Student: What chemical problem does this site on 50S ribosomal protein L7ae, from a candidate division KSB1 bacterium, pose for a nanobody?

Tutor: It is a mostly helical surface where greasy side chains lie among charged ones. A binder has to cover the former without stranding the latter away from water or a partner. Every structure and outcome here is computed, and none is measured.

Student: I have the sequences, each numbered sequentially, with no antibody numbering scheme.

Target: MLPENILPLLGLARRAGKIVIGHDAVRRVVREHGREILLIFAEDVAAAARRRVLYGATDVRQLTAATKQEWGNYWGRPEVGVFAVTDKNFAQGIFDKAGTAQDG

Starting nanobody: QVQLQESGGGLVQAGGSLRLSCAASGTIYDDSLMGWYRQAPGKEREFVATILIDGGTFYADSVKGRFTISRDNAKNTVYLQMNSLKPEDTAVYYCAVEYYRGKLHEYWGQGTQVTVSS

The starting design is the incumbent until a mutant beats it. My colleague expects the mutant with binder substitutions T50F, Y100E and L104I to bind more poorly. Is that so?

Tutor: Yes, it is predicted to bind more poorly. In the incumbent, T50 in CDR2 touches target L12, Y100 in CDR3 lies against target E4, L7 and P8, and L104 has no steady contact. The mutant has no reliable pose. Glutamate beside target E4 may be repelled, or phenylalanine may crowd L12.

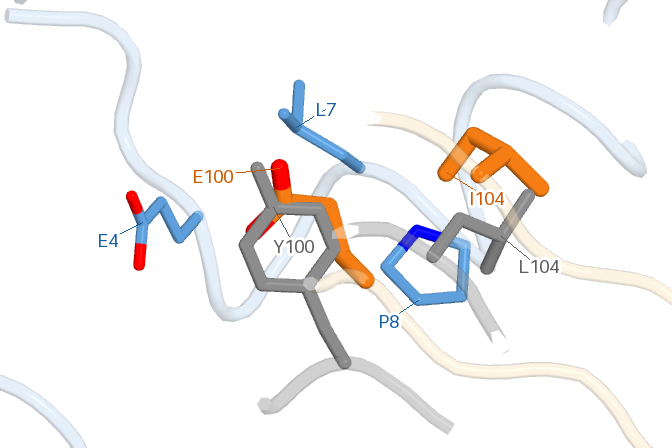
Y100E and L104I are shown with target E4, L7 and P8, with old side chains gray, new ones orange and target residues blue. These views use one predicted model apiece and draw its polar contacts as dashes; the text goes by what most predictions agree on, which may be fewer bonds.

Student: Could L33V with F58R boost affinity?

Tutor: No, predicted binding falls sharply. Binder L33 in CDR1 covers target P8, L9 and L12, while F58 in CDR2 covers target L9, N89, F90 and G93. The mutant cannot be placed with confidence. Shortening one hydrophobic side chain and charging the other probably spoils that cover.

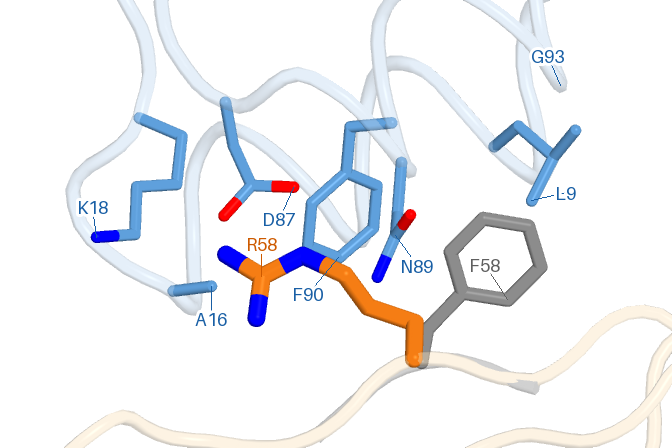
F58R is overlaid on the incumbent's pose, near target L9, N89, F90 and G93.

Student: Would Y29F, M34R and H105K hurt how the binder sticks?

Tutor: Yes, they are predicted to hurt badly, and the pose becomes uncertain. None of these CDR1 and CDR3 residues steadily touches the target in the incumbent, so contacts don't explain it. Position 34 usually points into a nanobody's core, where arginine could disturb the fold.

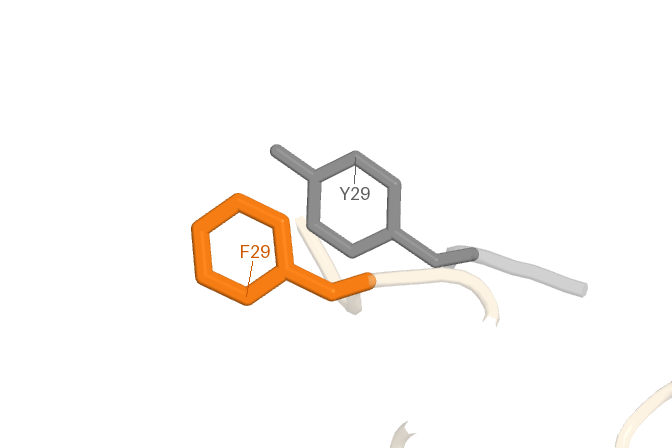
Y29F is shown, with no target residue close enough to draw.

Student: If L33A, T57S and G102A were made, would binding suffer?

Tutor: Yes, modelled binding suffers, with no dependable pose. Binder T57 only grazes target N89, and G102 only grazes target E4. My suspicion falls on L33A, since a methyl group can hardly replace leucine across target P8, L9 and L12, though it isn't tested alone.

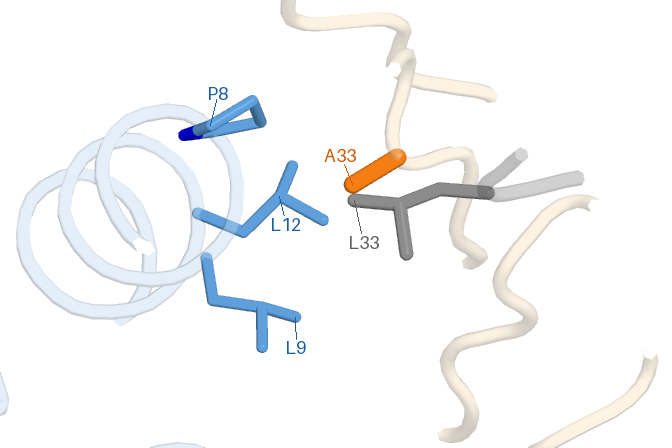
L33A is shown with target P8, L9 and L12.

Student: Tighter or looser after D31N and Y100V?

Tutor: Tighter, by prediction, so this mutant becomes the incumbent. In CDR1, binder D31 only brushes target K97, whereas N31 rests against target N5. V100 keeps the tyrosine's contacts with target E4, L7 and P8. Elsewhere, binder L52 now meets target L9, and the backbones of T57 and G102 hydrogen-bond to target N89 and E4, respectively. The binder seems to settle more closely, but either substitution could be responsible.

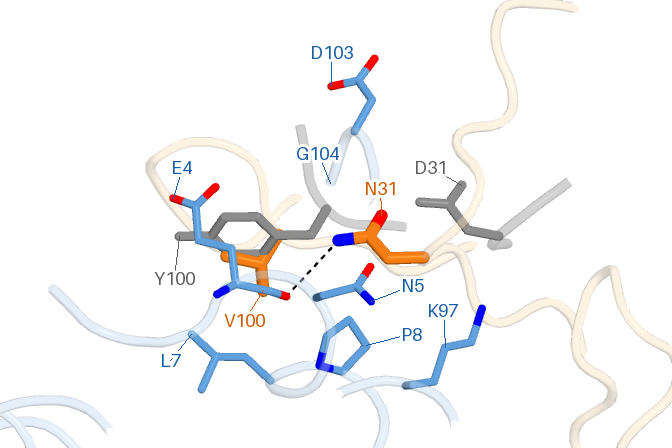
Y100V and D31N are shown with target E4, N5, L7, P8 and K97.

Student: My colleague thinks adding V100I, R101H and G102T weakens binding. Do the predictions agree?

Tutor: Yes, computed binding is weaker. I100 touches the same target residues as valine, but H101 loses arginine's faint contact with target E4, and T102 loses glycine's backbone hydrogen bond to it. The bond from binder T57 to target N89 also goes. Glycine may allow a CDR3 shape that branched threonine resists.

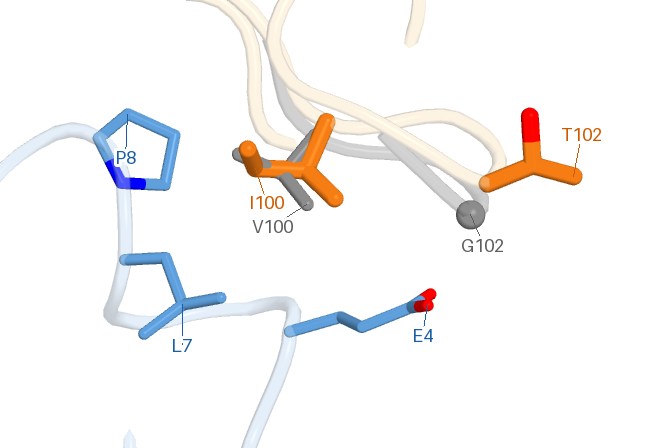
V100I and G102T are shown with target E4, L7 and P8.

Student: Could Y29R with R101W strengthen binding?

Tutor: No, binding is expected to drop steeply, and no trustworthy pose emerges. Binder Y29 has no steady contact and R101 only skims target E4, so the contacts say little. Losing a positive charge near that glutamate might matter.

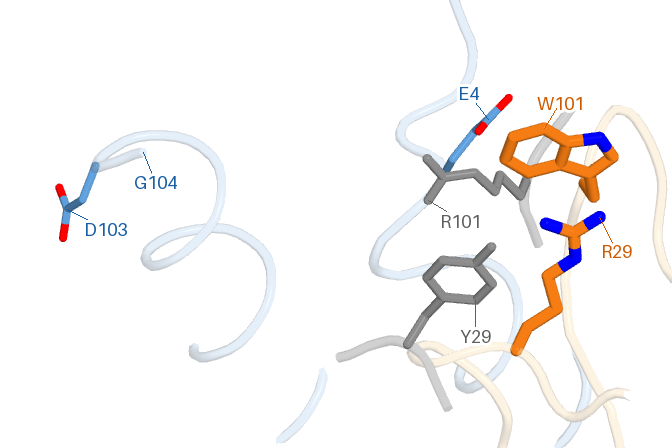
R101W and Y29R are shown with target E4, D103 and G104.

Student: Would F58L and R101L hurt?

Tutor: Yes, the predicted damage is large, and the pose is unresolved. The incumbent's F58 spans target L9, N89 and F90. Leucine is also greasy, but may lack the broad, flat face to cover them. The loss of binder R101 near target E4 clouds that reading.

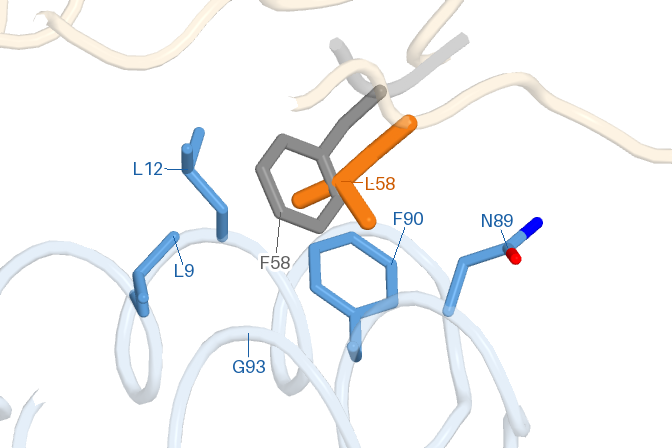
F58L is shown with target L9, L12, N89, F90 and G93.

Student: If Y29N and D30E were made, would binding suffer?

Tutor: No, it is predicted to hold about steady, and the incumbent stays. Binder position 29 has no steady contact with either side chain. D30 makes a backbone hydrogen bond to target K97, while E30 only just reaches that residue. This part of CDR1 seems to have some latitude.

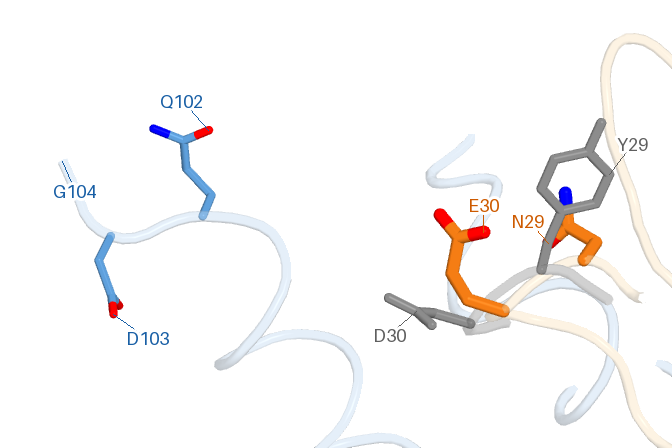
D30E and Y29N are shown with target Q102, D103 and G104.

Student: Tighter or looser with T57N and R101N?

Tutor: Much looser, the predictions say, with no settled pose. Binder T57 bonds to target N89 through its backbone, which asparagine could also do, so any harm there may come through loop shape. R101N again removes the charge near target E4. Neither explanation is established.

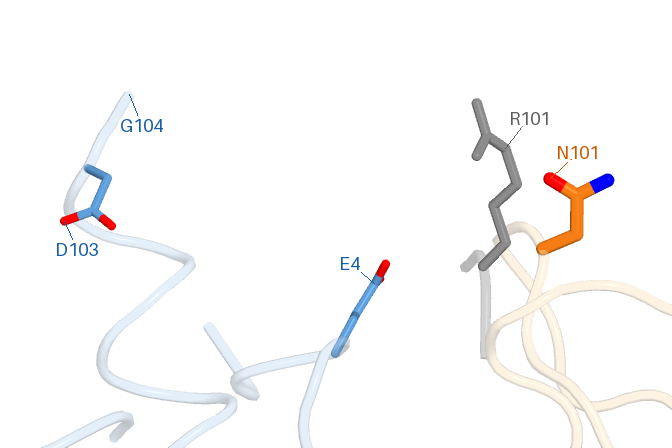
R101N is shown with target E4, D103 and G104.

Student: Is my colleague correct to expect poorer binding from F58L with G102Y?

Tutor: Yes, far poorer in the modelling, and the mutant has no convincing placement. It gives up the ring over target L9, N89 and F90, and the glycine whose backbone bonds to target E4. F58L now fares badly with different companions, which strengthens the case against it.

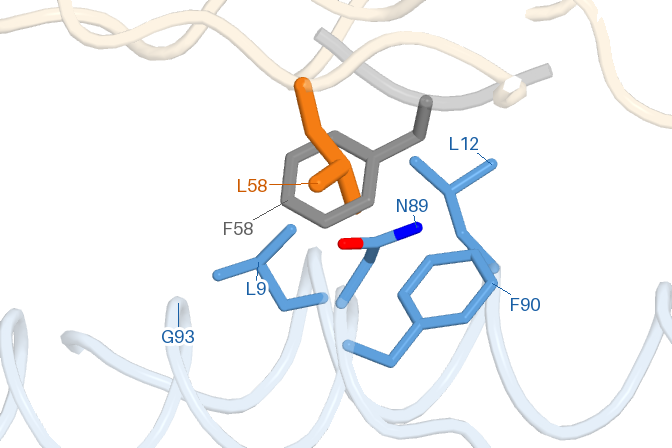
F58L is shown beside target L9, L12, N89, F90 and G93.

Student: Could Y29K with F58T boost affinity?

Tutor: No, predicted affinity drops greatly, leaving the pose uncertain. Binder position 29 has no steady contact and tolerates asparagine in the earlier mutant, so I suspect F58T. Small, polar threonine would probably leave target L9 and F90 poorly covered.

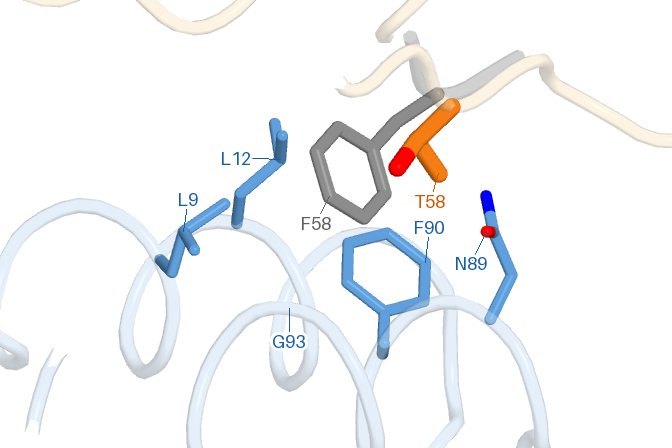
F58T is overlaid on the incumbent's pose, near target L9, L12, N89, F90 and G93.

Student: Would G56R and V100W hurt?

Tutor: No, they are predicted to help, and this mutant takes over as incumbent. In CDR2, G56 has no steady contact, but R56 lies against target G93 and forms a salt bridge with target D96. W100 keeps valine's contacts with target E4, L7 and P8 and extends to target Y74. A long cation suits the acidic edge, and a broad ring covers more surface, though their contributions can't be separated.

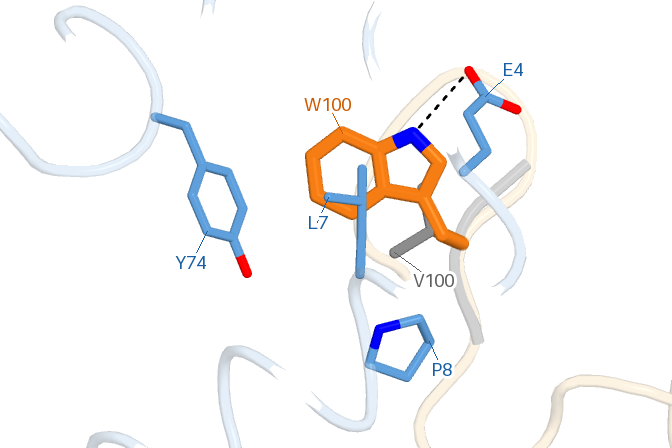
V100W is shown with target E4, L7, P8 and Y74.

Student: If T50V, F58I and G102H were added, would binding suffer?

Tutor: Yes, severely by prediction, and no firm pose remains. In this incumbent, binder T50 touches target L12, F58 covers target L9, L12, N89 and F90, and G102 merely grazes target E4. Losing the ring is my leading suspect, so this says little about valine at 50.

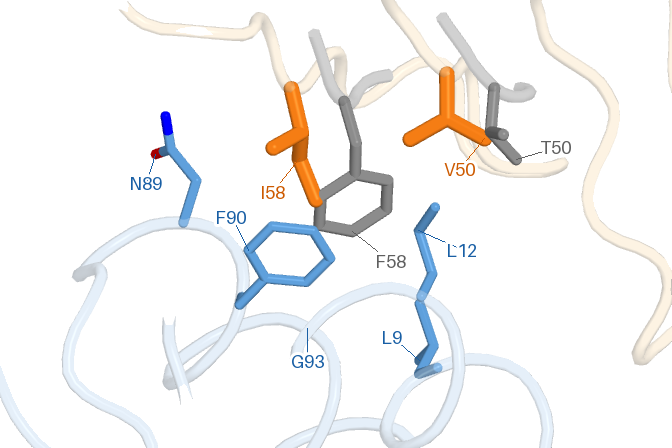
F58I and T50V are shown with target L9, L12, N89, F90 and G93.

Student: Tighter or looser after N31S, F58E and G102R?

Tutor: Far looser, as computed, with no reliable pose. Binder N31 and G102 have only glancing contacts here, both including target E4. F58E would put a carboxylate against target L9, L12 and F90, probably a costly place to bury charge.

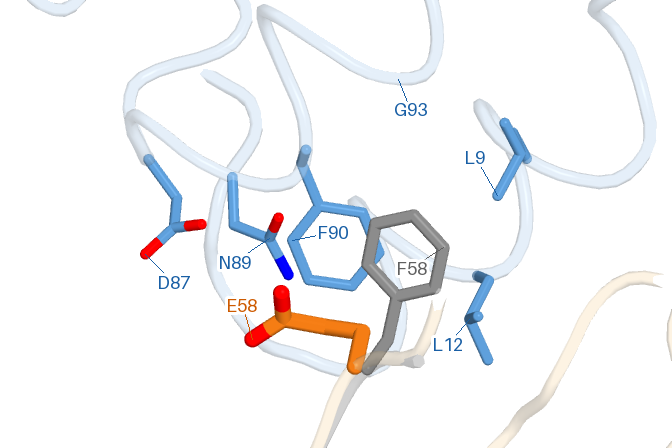
F58E is overlaid on the incumbent's pose, near target L9, L12, D87, N89 and F90.

Student: My colleague expects S32A, R56S and W100Y to bind more poorly. Is that what the predictions say?

Tutor: Yes, much more poorly. Binder S56 loses arginine's contact with target G93 and its salt bridge to D96. Y100 still touches target E4, L7 and P8 but no longer reaches Y74. Position 32 has no steady contact either way. This supports the value of R56 and W100 together, without dividing the credit.

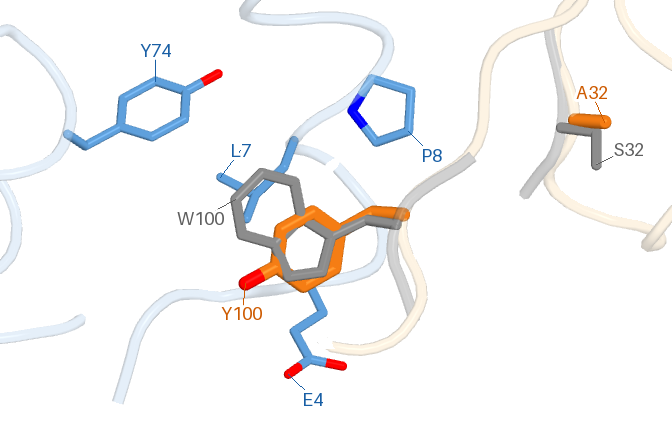
W100Y and S32A are shown with target E4, L7, P8 and Y74.

Student: Could T50I, I53K and L104H boost affinity?

Tutor: Yes, predicted binding improves, making this the new incumbent. Binder I50 touches target L12 as threonine does, but offers that leucine a wholly nonpolar surface. Positions 53 and 104 have no steady contact before or after. Binder N31 gains a hydrogen bond to the backbone of target E4 and leans on target N5, while framework Y37 stops packing against target R15 but keeps its hydrogen bond. T50I is a plausible cause, though it isn't isolated.

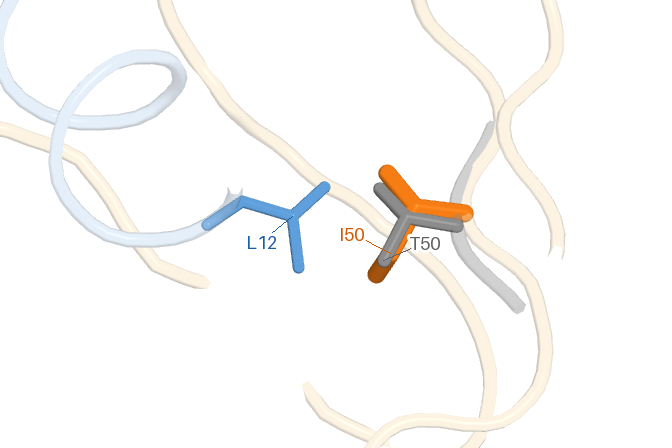
T50I is shown with target L12.

Student: Which design is best overall?

Tutor: That one, carrying D31N, T50I, I53K, G56R, Y100W and L104H relative to the start. It is predicted to bind far better than the starting design, although its modelled interface is only moderately confident.

Final nanobody: QVQLQESGGGLVQAGGSLRLSCAASGTIYDNSLMGWYRQAPGKEREFVAIILKDGRTFYADSVKGRFTISRDNAKNTVYLQMNSLKPEDTAVYYCAVEYWRGKHHEYWGQGTQVTVSS

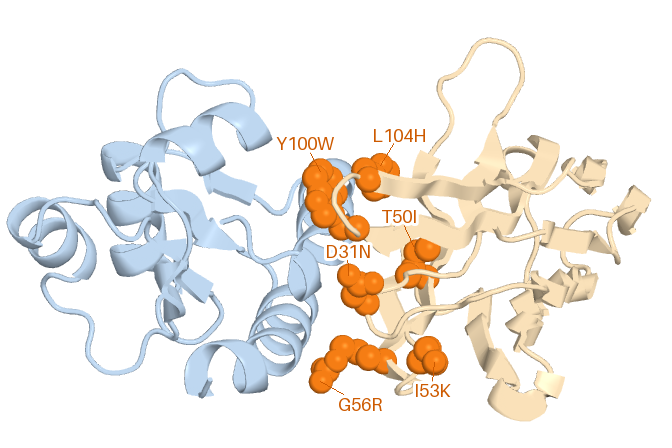
The final complex has the target in pale blue, the binder in pale orange and the side chains that differ from the start as orange spheres.

Student: So what does this target want from a binder?

Tutor: The predictions favor hydrophobic cover for target P8, L9, L12, A16 and F90, supplied by binder L33, F47, I50, L52 and F58. At binder position 100, they favor tryptophan, which reaches target Y74 and hydrogen-bonds to E4 in the final design.

Around that center, they favor complementary charges: binder R56 with target D96, E98 with target R15, and D61 with target K18. Binder N31 and G102 add hydrogen bonds to target E4, as do T57 to target N89 and Y37 to target R15. Positions 37, 47, 52, 61 and 98 are never varied, so their case rests on modelled contacts alone.

Above all, the predictions argue against replacing binder F58, since every mutant lacking it fares far worse. They also discourage shrinking L33, putting an acid at 100, and replacing R101 or G102, though each of those substitutions comes bundled with others.